Side-chain replacements in a minibinder against a PemK/MazF family toxin

The target is a PemK/MazF family toxin from a type II toxin-antitoxin system of Pseudomonadota. Its site is mostly loops, mixing aromatic, polar and charged side chains.

Target sequence: MRWWPEPMAGDIAWCHFPDNVHPKPKPRPALIILTKEDDEGRIFVSVAYGTSQKTDRLYRGEFRVTKGEHPAAYASAGLSYDTKFDLSKTLDLPYNDDYFSVPNHAPHGQIPKLGTLHPSMVRIAAAAFAATRKQA

Starting binder, 88 residues: DLILEILEKFKKKLQKEFENVEAKDITPADVTFKHDGHKYRLEFVNPGPKIKDIVSVWLYKDGEDIASVTVTLKTVEEGIDKIIELVN

On the target, the site includes a basic stretch (Lys24, Lys26, Arg28), an acidic pair (Asp97, Asp98), the aromatic Trp14 and Tyr81, and the polar Asn104 and His105. Structures and effects on binding are all computed from a model of the interface, and none is measured. Each step alters the binder and is compared with the parent sequence, the best design up to that point.

Step 1. P47Y replaces a binder loop proline that only grazes target His16 and Pro25. Predicted affinity is lower, and the variant has no reliable placement on the target. So light a contact explains little, though proline may help by holding the loop's shape.

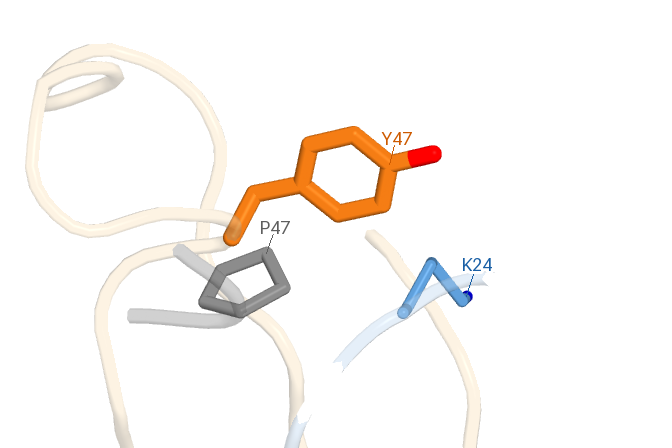
P47Y beside target Lys24, with the old side chain gray, the new one orange and target residues blue. Only one of the repeated predictions is pictured each time, with dashes for its possible hydrogen bonds; some don't hold up in repeat predictions, and the text doesn't count them.

Step 2. P28F/K50H changes two binder loops. Pro28 rests on target Trp14 and Tyr81, with a backbone hydrogen bond to the latter, while Lys50 forms salt bridges with target Asp97 and Asp98. The result is a large predicted loss, with no dependable pose. Histidine, being mostly neutral, is a poor partner for carboxylates, and phenylalanine may be too bulky. Either could be responsible.

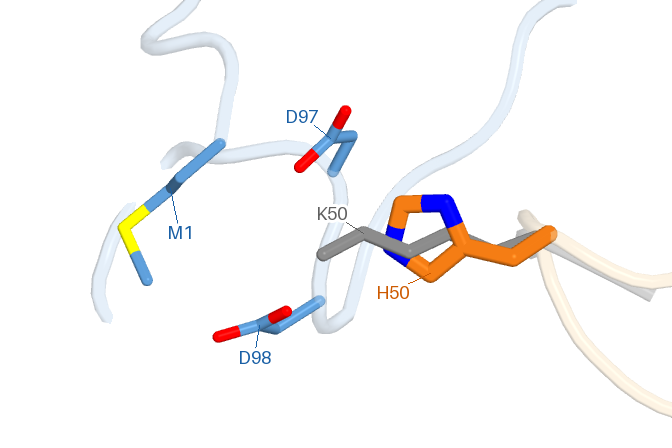
K50H, overlaid on the parent's pose, with target Asp97 and Asp98.

Step 3. E64A removes a carboxylate from the binder's fifth strand, where Glu64 just brushes target Gln53. Predicted affinity drops, and the model cannot settle on a complex. The contacts do not account for this, although longer-range attraction to the target's basic residues might.

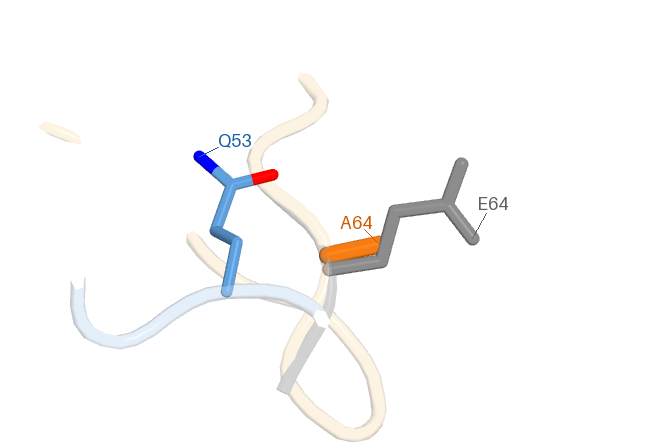
E64A beside target Gln53.

Step 4. K50L/D65V makes two charged binder positions hydrophobic. Lys50 pairs with target Asp97 and Asp98, and Asp65, in the fifth strand, with target Lys24. Predicted affinity is much lower, and the binding mode is uncertain. Neither new side chain can form a salt bridge, a likely cause that cannot be divided between them.

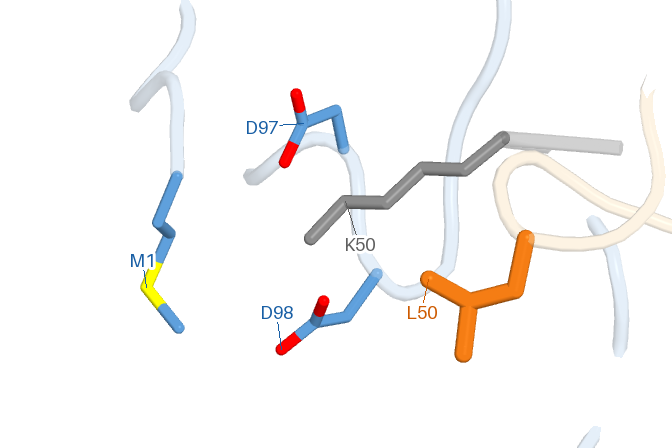
K50L, overlaid on the parent's pose, with target Asp97 and Asp98.

Step 5. D65E lengthens the binder side chain that lies against target Lys24 and pairs with its charge. Predicted affinity is essentially unchanged, and the parent sequence stays. Glu65 gives up that salt bridge and makes a backbone hydrogen bond to target Gln53. The negative charge may matter more here than any particular partner.

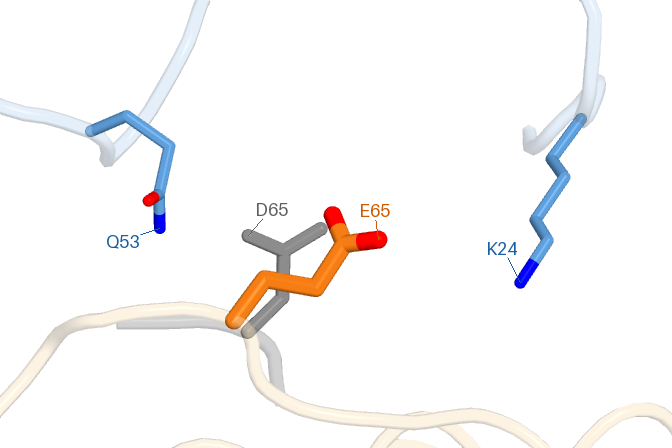
D65E with target Lys24 and Gln53.

Step 6. P28W/E43K replaces the binder proline seated on target Trp14 and Tyr81, along with Glu43, a third-strand residue salt-bridged to target Lys26. A large predicted loss follows, and no convincing pose emerges. Lys43 would face a like charge, and tryptophan may crowd the aromatic patch, but the two effects are not separated.

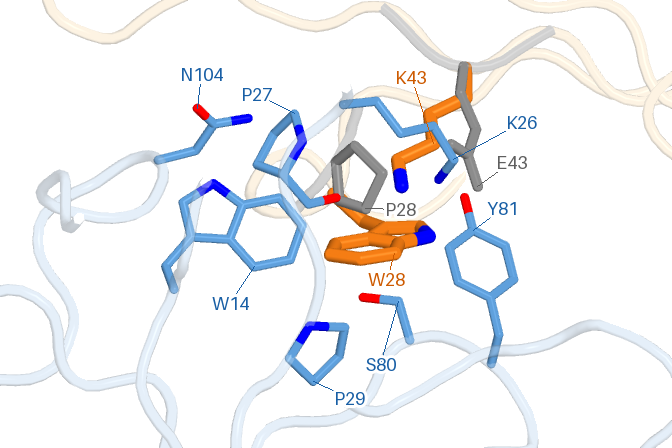
P28W/E43K, overlaid on the parent's pose, with target Trp14, Lys26 and Tyr81.

Step 7. R41E/P49A alters binder Arg41, which lies along target Tyr81 and hydrogen-bonds to it from the third strand, and Pro49, a loop residue nestled against target His16 and Asp97 through Phe100. This is a predicted loss, with the placement left in doubt. Glutamate lacks arginine's reach and hydrogen-bond donors, and alanine offers less surface than proline, so both may contribute.

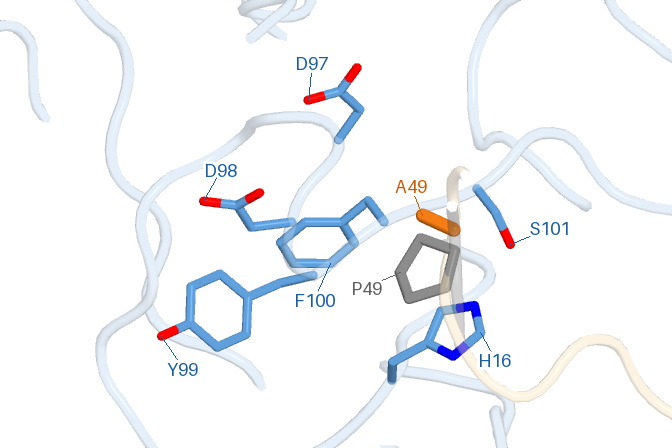
P49A with target His16 and Asp97 through Ser101.

Step 8. A29M extends a binder loop alanine that scarcely reaches target Asn104. Predicted affinity is higher, and the variant becomes the parent sequence. Met29 lies against Asn104, probably covering surface that a methyl group leaves open. Nearby, binder Lys24 and Asp30 settle against target Tyr81, and binder Asp25 takes over from Ile26 the backbone hydrogen bond to Asn104. Hydrogen bonds from binder Thr27 to target Ser80 and from binder Arg41 to Tyr81 disappear.

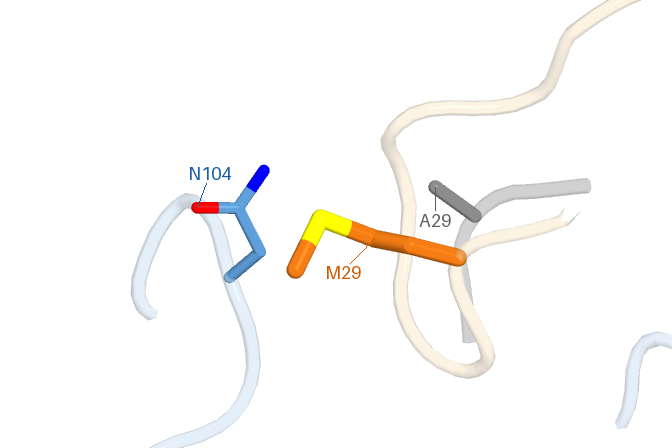
A29M beside target Asn104.

Step 9. D65Q puts a neutral amide in place of binder Asp65, which in this parent only skims target Gln53. Predicted affinity falls sharply, with no trustworthy pose. That faint contact cannot explain the result. Since similarly sized glutamate was tolerated in step 5, the missing negative charge is the likely cause.

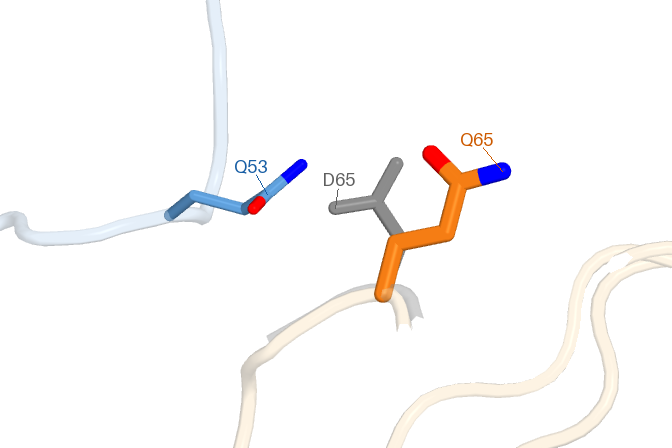
D65Q, overlaid on the parent's pose, with target Gln53.

Step 10. E43M/E64R replaces the binder's partner for target Lys26, together with the glutamate at the fringe of target Gln53. The predicted loss is large and the complex poorly defined. Removing two acids and adding a base plausibly weakens attraction to the target's basic stretch.

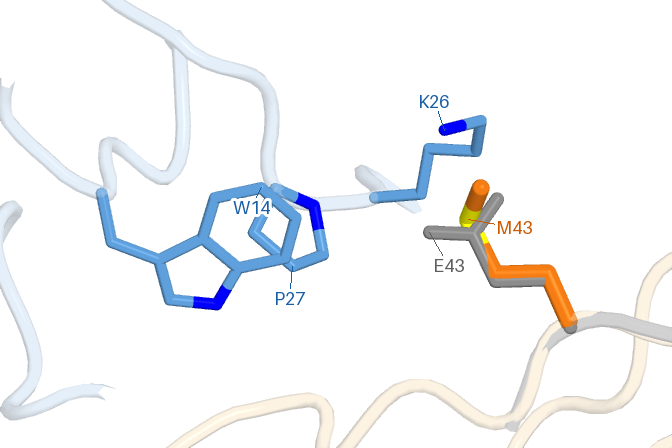
E43M, overlaid on the parent's pose, with target Trp14, Lys26 and Pro27.

Step 11. R41M/E64T changes binder Arg41, still resting on target Tyr81, and Glu64, still in marginal contact with target Gln53. Predicted affinity is far lower, and the model finds no firm placement. Losing the Glu64 charge may contribute, as step 3 suggests, and methionine cannot reproduce arginine's flat, polar end.

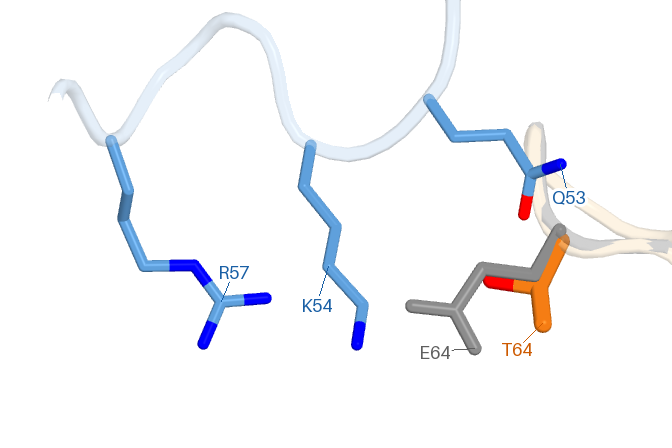
E64T, overlaid on the parent's pose, with target Gln53, Lys54 and Arg57.

Step 12. P28Q/Y60V replaces binder Pro28, on target Trp14 and Tyr81, and Tyr60, a fourth-strand residue that hydrogen-bonds to target Lys26 and leans on Gln53. The pair gives a predicted gain and is carried forward. Gln28 stays against Tyr81 and adds a backbone hydrogen bond to target Ser80, while Val60 hardly reaches Lys26. Binder Arg41 recovers its hydrogen bond to Tyr81, and backbone bonds shift to link binder Asp25 with target His105 and binder Thr27 with target Asn104. Binder Asp65 now forms salt bridges with target Lys26 and Arg28. A more flexible loop or the room freed by valine could explain the gain, but neither replacement is tested alone.

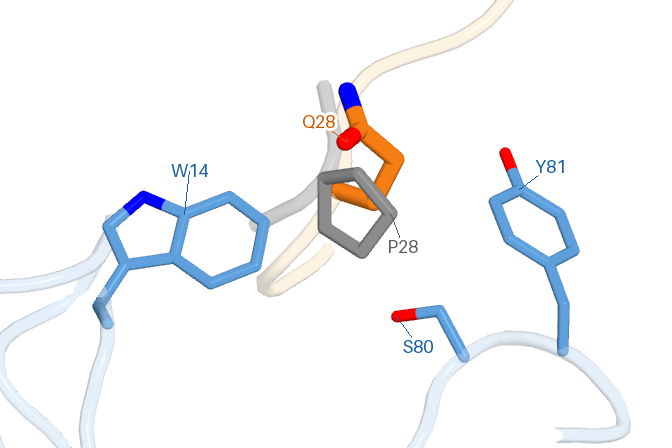
P28Q with target Trp14, Ser80 and Tyr81.

Step 13. E43Q/D65N converts two binder acids to their amides. Glu43 pairs with target Lys26 and touches Tyr81, while Asp65 pairs with target Lys26 and Arg28 and touches Gln53. A large predicted loss results, without a reliable pose. Shape is nearly preserved, which points to charge at one or both positions.

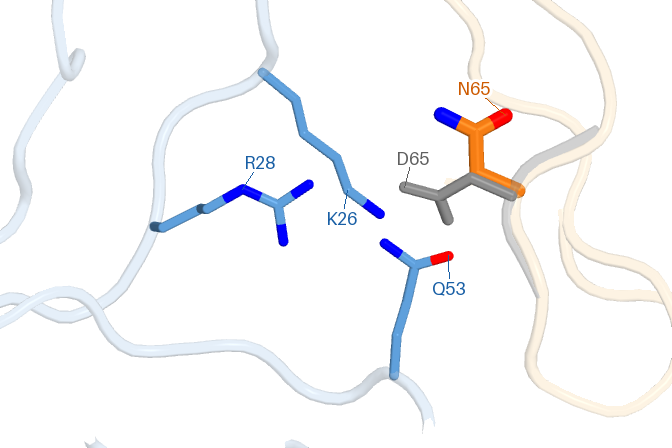
D65N, overlaid on the parent's pose, with target Lys26, Arg28 and Gln53.

Step 14. E43K/E64R reverses the charges of binder Glu43, next to target Lys26 and Tyr81, and Glu64, at the edge of target Gln53. Predicted affinity is much lower, and the docking is uncertain. Repulsion from the target's basic residues is a reasonable inference.

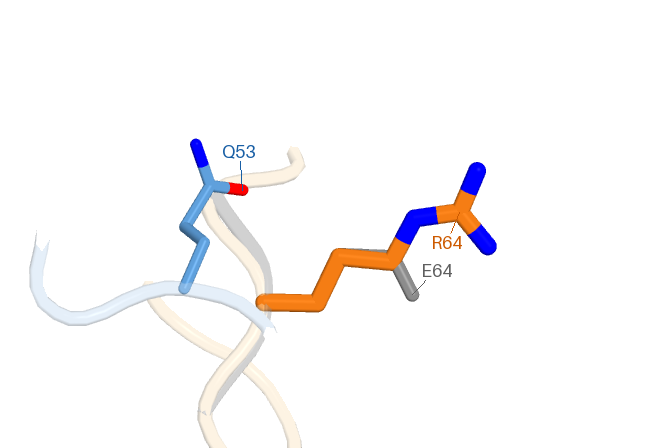
E64R, overlaid on the parent's pose, with target Gln53.

Step 15. I3L/I26G changes binder Ile3, a first-helix residue with no lasting target contact, and Ile26, a loop residue loosely adjoining target Ser80, Asn104 and His105. Predicted affinity rises, making this the new parent sequence. Leu3 remains off the interface, whereas Gly26 forms a backbone hydrogen bond to Asn104, and binder Asp25 also hydrogen-bonds to it. Binder Thr27 and Gln28 lose their backbone bonds to Asn104 and Ser80, respectively. Glycine may let the loop fit more closely, though an effect of Leu3 on the fold cannot be excluded.

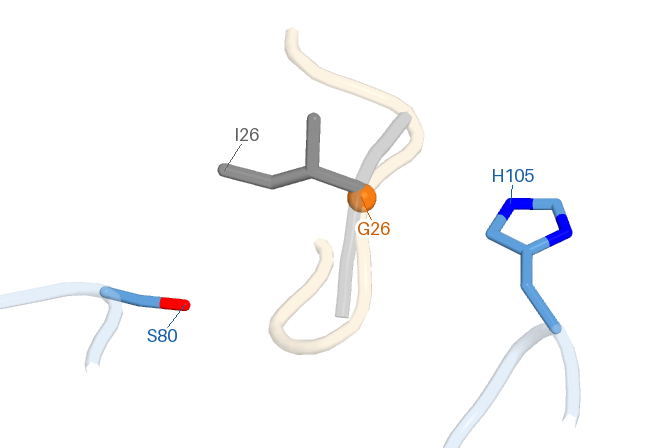
I26G with target Ser80 and His105.

Step 16. G48K adds a long, basic side chain at a binder loop position that lightly touches target His16. The prediction shows no real change, so the parent sequence is retained. Lys48 is just as peripheral. Binder Pro47 trades its contact with target Lys24 for a backbone hydrogen bond to His16, and binder Trp58 picks up Lys24, exchanges that may cancel out.

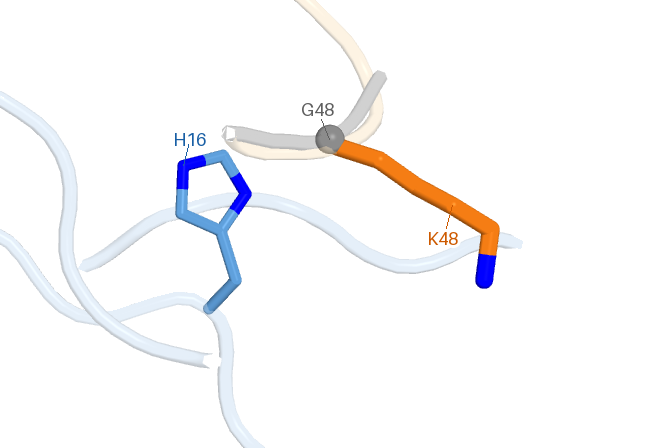
G48K beside target His16.

Step 17. M29A/P47Y shortens binder Met29, which covers target Asn104, and replaces Pro47, now resting on target Lys24. The outcome is a large predicted loss. Ala29 barely reaches Asn104. Tyr47 lies against target His16 and Lys24 and hydrogen-bonds to the Lys24 backbone, but binder Pro49 pulls away from target His16, Asp97 and Asp98. Tyrosine seems to gain contacts at its neighbor's expense, and steps 1 and 8 suggest that both replacements are costly.

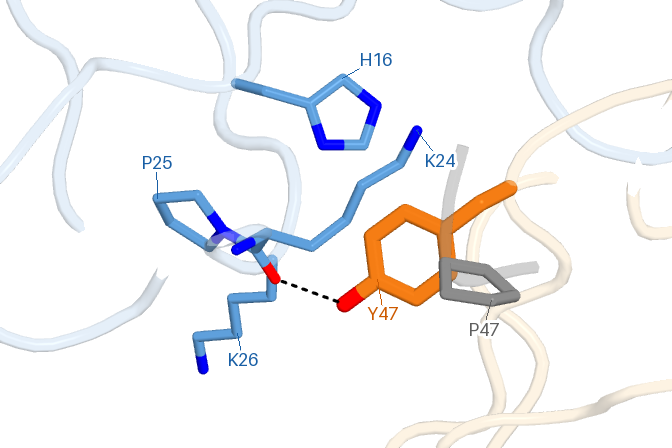
P47Y, with the parent overlaid on the new pose, among target His16, Lys24, Pro25 and Lys26.

The best design overall comes from step 15 and carries I3L/I26G/P28Q/A29M/Y60V. Its predicted affinity is far higher than that of the starting binder, and its interface is modelled with confidence.

Final binder: DLLLEILEKFKKKLQKEFENVEAKDGTQMDVTFKHDGHKYRLEFVNPGPKIKDIVSVWLVKDGEDIASVTVTLKTVEEGIDKIIELVN

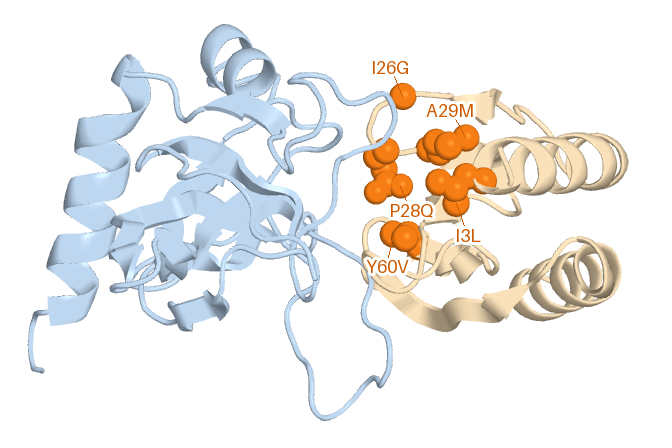
The whole final complex, with the target pale blue, the binder pale orange and side chains that differ from the start as orange spheres.

Against this target, the predictions favor matched charges. Acids at binder positions 43 and 65 face target Lys26 and Arg28, Glu64 is worth keeping despite its slight contact, and binder Lys50 meets target Asp97 and Asp98. Binder Arg41 and Asp30 hydrogen-bond to target Tyr81, prolines at 47 and 49 fit the surface around target Lys24 and His16, and binder Trp58 lies against target His22, Pro25 and Lys26.

Along target Tyr81, Asn104 and His105, the favored binder loop has hydrogen-bonding Asp25, flexible Gly26, polar Gln28 and a long methionine at 29, with Gly26 and Gln28 supported only in combination with other replacements. The predictions argue against neutralizing or reversing the paired charges and against tyrosine at binder position 47. Less certainly, they also disfavor large aromatics at binder position 28 and alanine at 49.